# Mutations in an antibody Fv modelled against a Bacteroidales ferredoxin

The target was a ferredoxin from Bacteroidales, possibly a single domain of the full protein. Its site spanned helical segments, neighbouring strands and the loops between them.

Target sequence: MFWRKNKYVADIEEDKCVNCGLCVRICPHNALETAVIQGKKMTFINRPENCMGCARCVNICPTGAIKLIDRYC

Starting Fv: VH: EVQLVESGGGLVQPGGSLRLSCAASGFTVGDSDIHWVRQAPGKGLEWVAYILDDLDVTSYADSVKGRFTISADTSKNTAYLQMNSLRAEDTAVYYCARSEIGYYDDYYFDYWGQGTLVTVSS VL: DIQMTQSPSSLSASVGDRVTITCRASQSIFNQLAWYQQKPGKAPKLLIYSASNLASGVPSRFSGSGSGTDFTLTISSLQPEDFATYYCQQTYRFPWTFGQGTKVEIK

Structure prediction before any mutation:
């Protein structure tokens, strides 16, 4: 069965993110990651191709740092 | 077969307390998100609270924050809503509902209990 | 909080009519919208999720459309069992919020 990507994808507003990792834990598709890059903890959409636009991470984020955006814009 | 059965509703005076139960079958509490949604007589639906499937993340509507506590007991496969400092505006049918996310689907309530009536009256 | 406004609040229609109910969000919720049917004395039942996806076991006369802020539930040919109240719900951000409901009465 051919899978298809949702029209929408998650996007993280870095200045609102507190790197709590809840969005990484809740994502059923492993689209997000928290990592240390050049000594700084960061959370980002590592695999946007895995994101199905389900908004689970948007709902769970305690600071409202995550929103959906159009994937193809 | 997934089922949710609420119990514990009744008549209570303002300022009183009540604990609602949501007995689950056909799935394990802790593997799904459990919500409470209420409906005042003749009115619409209002989301009240949830407990996330790992049982350590909760959220509440502003109207109940500080007064209501959602919890779950996996050994009894049951979620609870502890309601304290009850007010007349808390009078409603209380539903528990499961939110399930399919691999390609978003959040929604796929199963609801039958509801339990809470009446807060002098 | 995201406010959901349904229109109309009630309607009367005959069996066989095409019925349209609208729902407007106070901000974009993308496609994160569900529709529920509720009959008197019963719990709500899921009809549509993600704005346009028909839930399992729901008759094909029900359909949903829209994205962003404006959404529509359509019943293509109203049946006697469709007498109920219909609610939209946004699932984009907590607190999840519902429209005030649309009561559908059969003439």
């Amino acid at each position: 069965m051919f899978w298809r990507k949702n029209k929408y994808v998650a996007d993280i507003e870095e200045d609102k993110c507190v790197n709590c990792g809840l969005c990484v834990r809740i994502c059923p598709h492993n689209a997000l990651e928290t990592a240390v890059i050049q000594g700084k903890k960061m959370t980002f959409i590592n695999r946007p191709e895995n994101c199905m636009g389900c908004a689970r991470c948007v709902n769970i984020c305690p600071t409202g740092a995550i929103k959906l955006i159009d994937r193809y814009c | 077969e997934v089922q949710l059965v609420e119990s514990g509703g009744g008549l209570v005076q303002p300022g009183g307390s009540l604990r609602l139960s949501c007995a689950a079958s056909g799935f394990t509490v802790g593997d799904s998100d459990i919500h409470w949604v209420r409906q005042a007589p003749g009115k619409g639906l209002e989301w009240v609270a949830y407990i996330l499937d790992d049982l350590d993340v909760t959220s509440y509507a502003d109207s109940v924050k500080g007064r209501f506590t959602i919890s779950a007991d996996t050994s009894k496969n049951t979620a609870y809503l502890q309601m304290n400092s009850l007010r007349a505006e808390d009078t409603a049918v209380y539903y528990c509902a499961r939110s399930e996310i399919g691999y390609y689907d978003d959040y929604y309530f796929d199963y609801w209990g039958q509801g339990t009536l809470v009446t807060v009256s002098s | 909080d995201i406010q959901m406004t349904q229109s109309p609040s009630s309607l009367s229609a005959s069996v066989g009519d095409r019925v349209t109910i609208t729902c407007r969000a106070s901000q974009s919720i993308f496609n994160q919208l569900a529709w529920y049917q509720q009959k008197p004395g019963k719990a709500p039942k899921l009809l549509i999720y993600s704005a346009s996806n028909l839930a399992s076991g729901v008759p094909s006369r029900f359909s949903g459309s829209g994205s962003g802020t404006d959404f529509t539930l359509t019943i293509s040919s109203l049946q006697p069992e469709d007498f109920a109240t219909y609610y939209c719900q946004q699932t984009y951000r907590f607190p999840w919020t519902f429209g005030q409901g649309t009561k559908v009465e059969i003439k």

Binder residues carry the prefix H: (heavy chain) or L: (light chain), and target residues carry none. Numbering is sequential along each chain and follows no antibody scheme. Every structure was computed, and every binding outcome was a prediction drawn from the modelled interface, not a measurement. At each step, a script mutated the working design, meaning the best design so far.

## Light-chain loops and CDR-H3

Step 1 introduced L:p.Phe94Tyr in CDR-L3, where the phenylalanine lay against Asn59 and hydrogen-bonded to it through the backbone. The predicted effect on binding, judged against the starting design, was neutral, and the mutation was not kept. Tyrosine made the same contacts, suggesting that its hydroxyl added little.

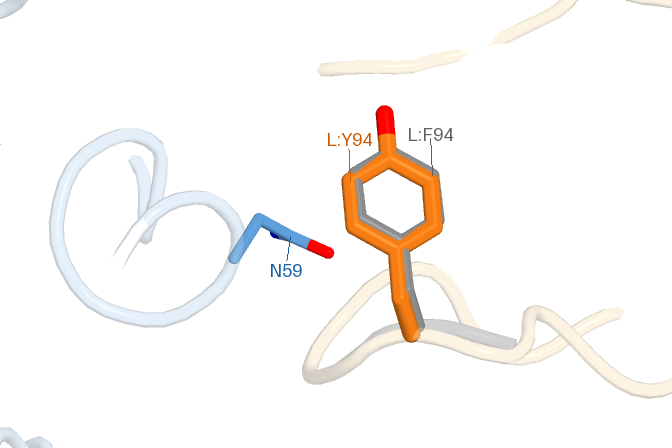
L:p.Phe94Tyr beside Asn59, with the old side chain gray, the new one orange and target residues blue. In every panel, a dashed line is a polar contact in that particular model; the text follows the consensus of the predictions, so the two can differ.

Step 2 made L:p.Asn31Ile, replacing a CDR-L1 asparagine that rested on Tyr8. Predicted binding went down. No reliable pose emerged, so a poor fit of the branched, nonpolar side chain remained only a possibility.

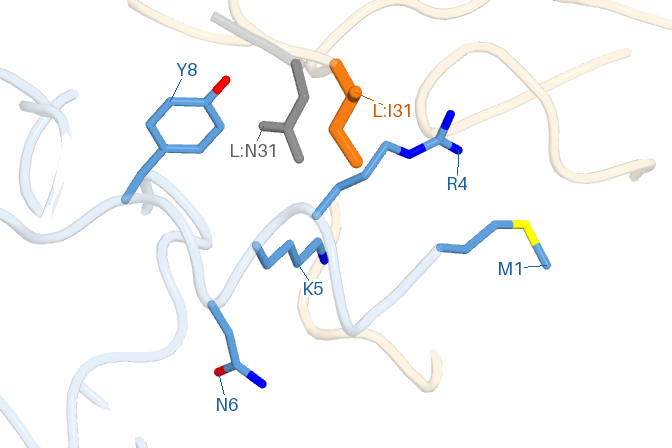
L:p.Asn31Ile with Arg4, Asn6 and Tyr8.

Step 3 combined H:p.Asp106Phe, H:p.Tyr107Thr and L:p.Tyr92Val. In CDR-H3, H:Asp106 grazed Gly53 and Cys54, while H:Tyr107 lay against Arg56 and Asn59. In CDR-L3, L:Tyr92 covered Val58 and Leu68, bonded to the Leu68 backbone, and engaged Asn59 through its own backbone. For binding the target, the combination was predicted to be strongly detrimental. The variant could not be placed with confidence. Losing two aromatic rings plausibly mattered, although no mutation was isolated.

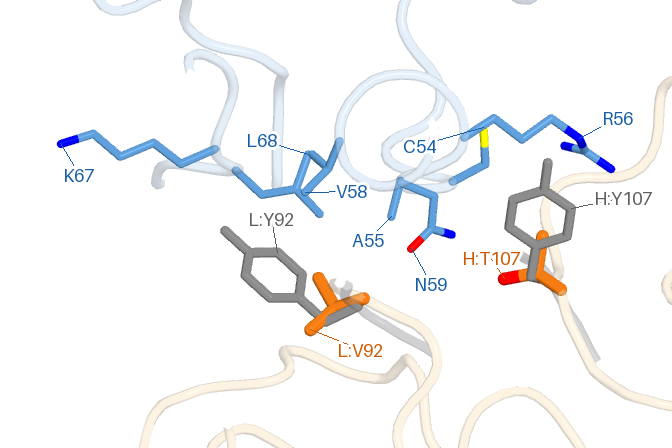
L:p.Tyr92Val and H:p.Tyr107Thr with Arg56, Val58, Asn59 and Leu68.

Step 4 tested L:p.Gln32Trp in CDR-L1, where glutamine hydrogen-bonded to the Gly53 backbone and touched Ala55 and Leu68. Against the working design, this was predicted to leave a far poorer binder. The pose was uncertain; the bulky indole probably could not stand in for a slender polar amide.

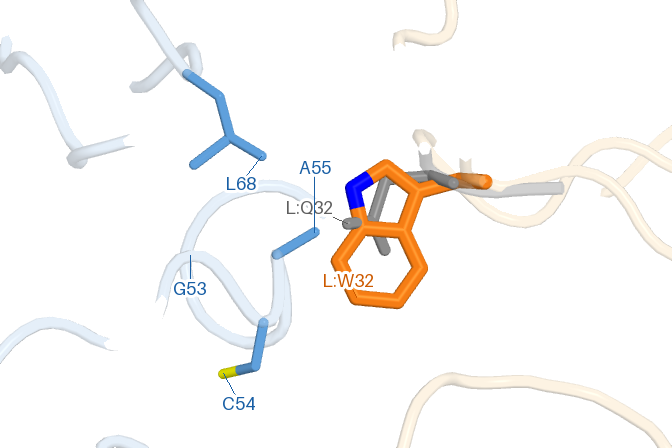
L:p.Gln32Trp with Gly53, Ala55 and Leu68.

Step 5 combined H:p.Ser99Leu and H:p.Ile101Ser in CDR-H3 with L:p.Ala51Asp in CDR-L2. Of the original residues, only H:Ile101 steadily contacted the target, at Cys54 and Arg56. With these mutations, the Fv was predicted to grip better, and all three entered the working design. H:Ser101 only brushed those residues, H:Leu99 and L:Asp51 made no steady contact, and H:Tyr107 lost its packing against Arg56 and Asn59. The contacts did not explain the gain.

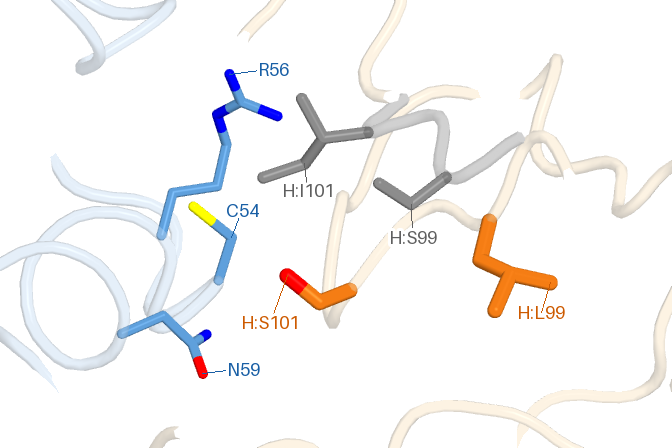
H:p.Ile101Ser and H:p.Ser99Leu with Cys54, Arg56 and Asn59, the earlier binder superposed on the variant's pose.

Step 6 made L:p.Asn31Thr, again replacing the asparagine lying on Tyr8. Computed affinity decreased sharply relative to the working design. Threonine scarcely reached Tyr8, and the pose shifted. H:Asp105 gained contacts with His29 and Cys54, and H:Tyr107 with Arg56, while H:Val57 left Ile60 and L:Gln32 left Leu68. Threonine and isoleucine both branch close to the backbone, a shape this position may tolerate poorly.

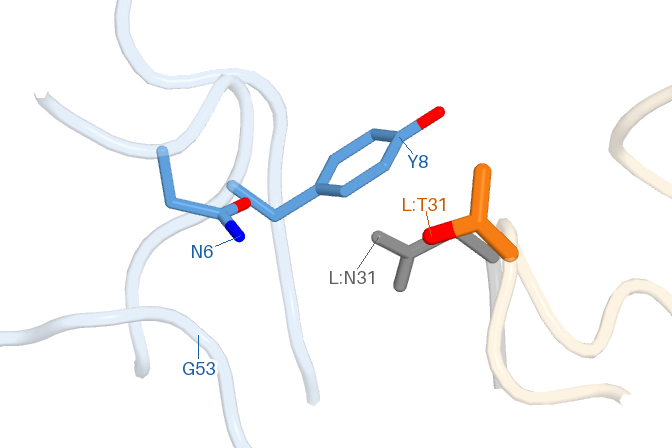
L:p.Asn31Thr with Asn6, Tyr8 and Gly53.

Step 7 introduced L:p.Arg93Phe in CDR-L3, where arginine leaned on Val58 and hydrogen-bonded to the Ile66 backbone. The predicted effect on binding was a large reduction. No dependable pose was obtained, but the phenyl ring's inability to donate that bond offered a likely reason.

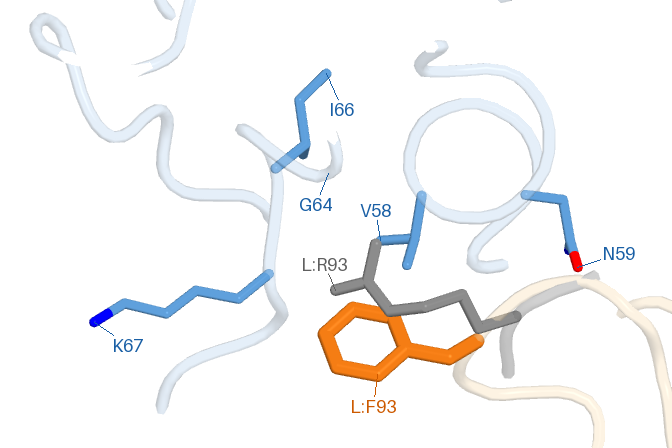
L:p.Arg93Phe with Val58, Asn59 and Ile66, the variant superposed on the earlier design's pose.

## CDR-H2 and the loops around Arg56 and Asn59

Step 8 made H:p.Asp54Tyr in CDR-H2, where aspartate just reached the helical residue Arg25. Predicted binding went up, and the mutation was carried forward. Tyrosine likewise touched Arg25 only lightly, and L:Gln32 lost contact with Leu68. An aromatic ring can sit favorably beside arginine, but these contacts did not establish a cause.

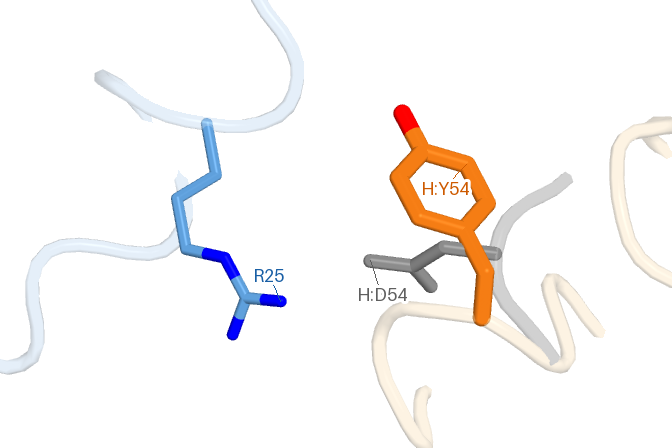
H:p.Asp54Tyr beside Arg25.

Step 9 combined H:p.Asp33Glu, H:p.Tyr103Leu and L:p.Asn31Tyr. H:Asp33 in CDR-H1 formed a salt bridge with Arg56, H:Tyr103 in CDR-H3 rested on Pro28, and L:Asn31 met Tyr8. The set was predicted to be detrimental to binding. Neither new heavy-chain residue held a steady contact, whereas L:Tyr31 reached Arg4 as well as Tyr8. The lost salt bridge and ring packing may have outweighed that addition.

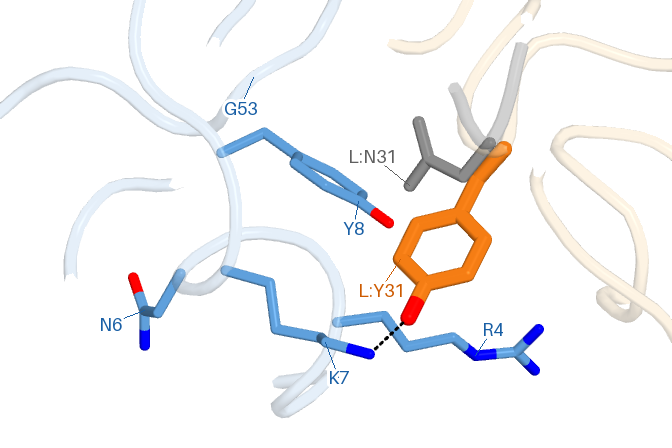
L:p.Asn31Tyr with Arg4 and Tyr8.

Step 10 tested L:p.Tyr92Asp, removing the ring that covered Val58 and Leu68 and the hydroxyl that bonded to the Leu68 backbone. This was predicted to leave a far poorer binder than the working design. The complex could not be modelled confidently. A short, charged side chain probably suited this hydrophobic patch badly.

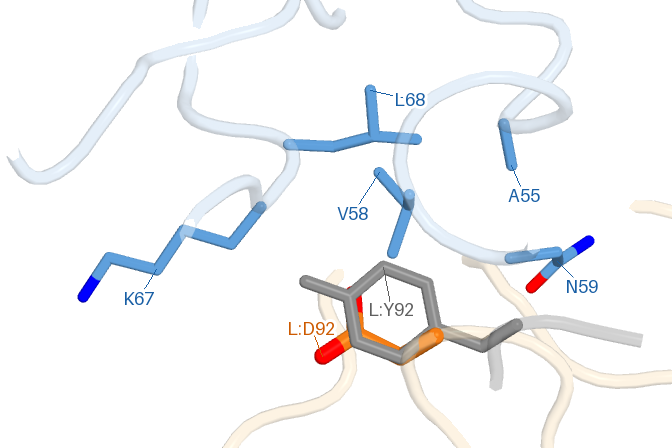
L:p.Tyr92Asp with Val58, Asn59 and Leu68.

Step 11 joined H:p.Ser101Asp, L:p.Tyr92Ile and L:p.Arg93Lys. The serine skimmed Cys54 and Arg56, while the tyrosine and arginine shared Val58 and bonded to the Leu68 and Ile66 backbones, respectively. The modelled Fv gripped the target far worse. L:Ile92 still touched Val58 and Leu68 but made no hydrogen bonds, L:Lys93 merely grazed Asn59, and H:Asp101 had no stable partner. Losing the bonds to the target strand was a plausible cause, though the individual effects could not be separated.

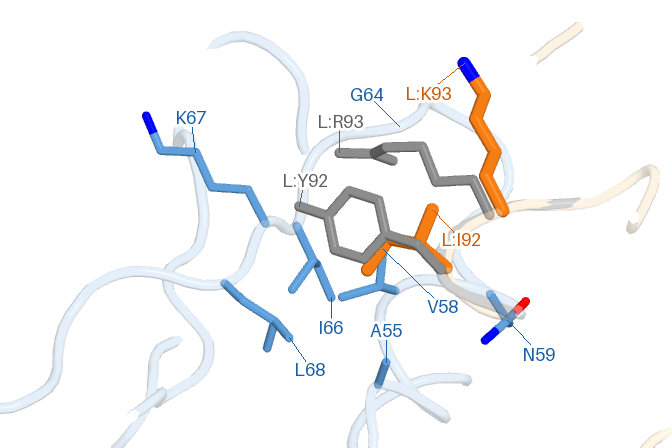
L:p.Tyr92Ile and L:p.Arg93Lys with Val58, Asn59, Ile66 and Leu68.

Step 12 combined H:p.Leu55Asp, H:p.Gly102Asn and L:p.Thr91Asp. H:Leu55 in CDR-H2 sat against Arg25 and Ile26, H:Gly102 brushed Cys54, and the L:Thr91 backbone bonded to Asn59. Expected affinity decreased greatly relative to the working design. With no trustworthy pose, the cost of burying new carboxylates was only a tentative explanation.

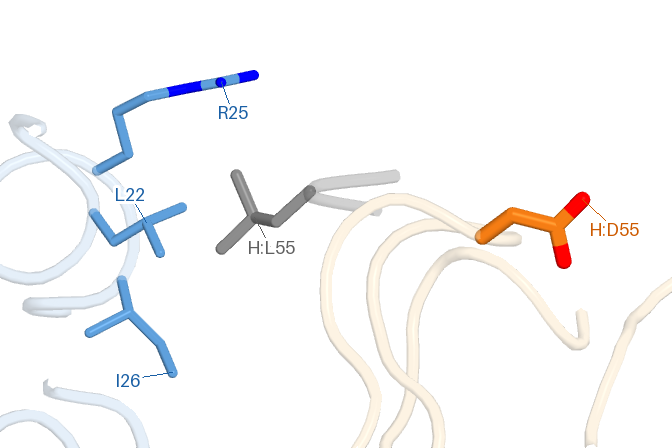
H:p.Leu55Asp with Leu22, Arg25 and Ile26, the variant superposed on the earlier design's pose.

Step 13 brought together H:p.Leu55Ile, H:p.Asp106Glu and L:p.Phe94Tyr. The leucine contacted Arg25 and Ile26, the aspartate by then grazed Met1, and the phenylalanine lay on Asn59. The predicted effect on binding was a reduction. H:Ile55 kept only Arg25, and H:Leu52 also lost Ile26, although H:Tyr54 picked it up. H:Glu106 made no steady contact, and L:Tyr94 stayed on Asn59. Because L:p.Phe94Tyr alone had earlier appeared neutral, the heavy-chain mutations seemed the likelier cause, perhaps through altered packing around Ile26.

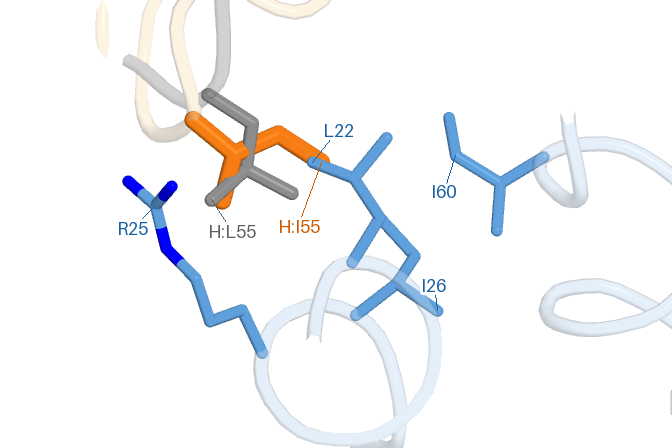
H:p.Leu55Ile with Leu22, Arg25, Ile26 and Ile60.

## CDR-L3, CDR-L1 and the length of CDR-H3

Step 14 made L:p.Tyr92Leu at the tyrosine engaging Val58, Asn59 and Leu68. Predicted binding went down. Leucine kept the Val58 contact and the backbone bond to Asn59 but lost both interactions with Leu68, which L:Gln32 touched again. An aliphatic side chain apparently replaced only part of what tyrosine supplied.

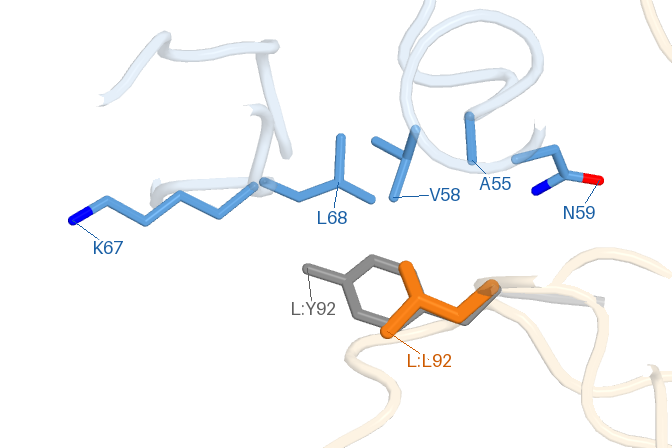
L:p.Tyr92Leu with Val58, Asn59 and Leu68.

Step 15 combined H:p.Tyr103Glu, L:p.Gln32Val and L:p.Thr91Leu. The tyrosine rested on Pro28, the glutamine met Ala55 and the Gly53 backbone, and the threonine's backbone bonded to Asn59. For binding, the combination was predicted to be severely detrimental. H:Glu103 had no steady contact, and L:Val32 retained Ala55 without the Gly53 bond. L:Leu91 kept its backbone bond to Asn59 and L:Phe94 regained one, while H:Val57 left Leu22. The missing amide and ring may both have contributed.

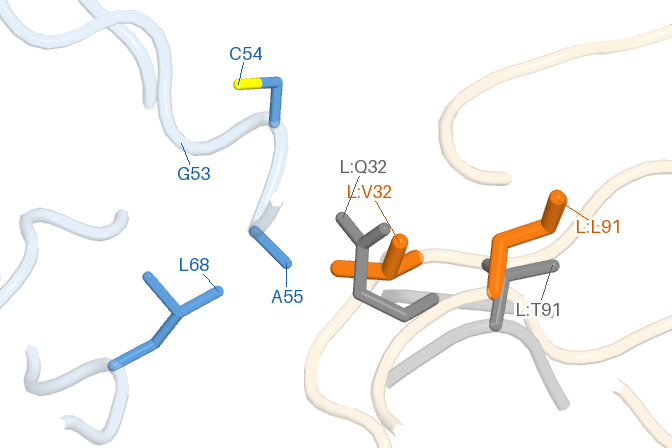
L:p.Gln32Val and L:p.Thr91Leu with Gly53, Ala55 and Leu68.

Step 16 introduced H:p.Phe109Asp at the base of CDR-H3, where phenylalanine had no steady target contact. Against the working design, this was predicted to give a better binder, and it was kept. Aspartate made no steady contact either, so the contacts left the gain unexplained; an indirect effect on loop shape was possible.

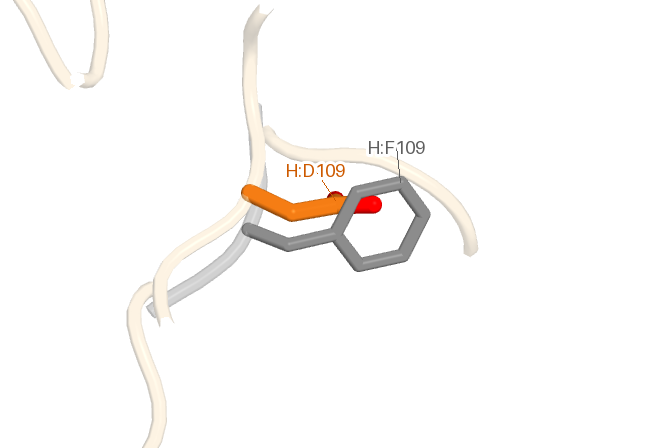
H:p.Phe109Asp, with no target residue near enough to be drawn.

## The interface as a whole

The design from step 16 was the best overall and was predicted to bind far better than the start. It carried H:p.Asp54Tyr, H:p.Ser99Leu, H:p.Ile101Ser, H:p.Phe109Asp and L:p.Ala51Asp, and its interface was modelled with confidence.

Final Fv: VH: EVQLVESGGGLVQPGGSLRLSCAASGFTVGDSDIHWVRQAPGKGLEWVAYILDYLDVTSYADSVKGRFTISADTSKNTAYLQMNSLRAEDTAVYYCARLESGYYDDYYDDYWGQGTLVTVSS VL: DIQMTQSPSSLSASVGDRVTITCRASQSIFNQLAWYQQKPGKAPKLLIYSDSNLASGVPSRFSGSGSGTDFTLTISSLQPEDFATYYCQQTYRFPWTFGQGTKVEIK

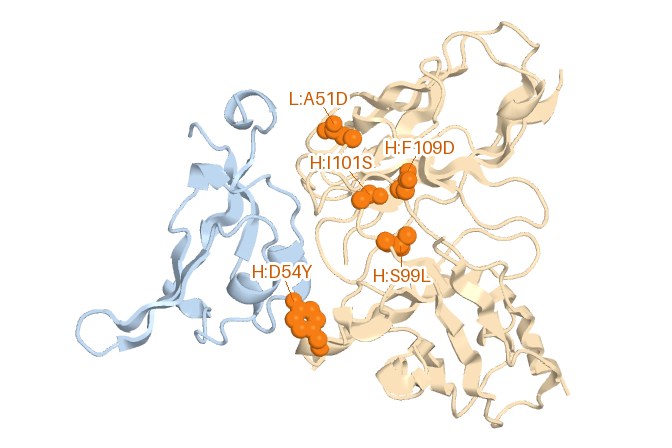
The final complex, with the target pale blue, the binder pale orange and side chains differing from the start as orange spheres.

On the heavy chain, the predictions favored hydrophobic cover for Leu22, Ile26 and Ile60, supplied by H:Tyr50, H:Leu52, H:Leu55 and H:Val57. They also favored tyrosine at H:54, which bonded to the Arg25 backbone in the final model. There, Arg56 was held by the H:Asp33 salt bridge, packing from H:Tyr103 and a hydrogen bond from H:Tyr104. The retained substitutions had made little or no direct contact when introduced, suggesting room for improvement around the main contacts.

On the light chain, the predictions favored side chains that both packed and hydrogen-bonded to the target backbone: L:Gln32 at Gly53, L:Tyr92 at Leu68 and L:Arg93 at Ile66. L:Phe30 and L:Asn31 covered Tyr8, while L:Trp96 and the CDR-L3 backbone held Asn59, with either phenylalanine or tyrosine tolerated at L:94. They disfavored isoleucine or threonine at L:31, tryptophan at L:32, aliphatic or acidic residues at L:92, and phenylalanine at L:93.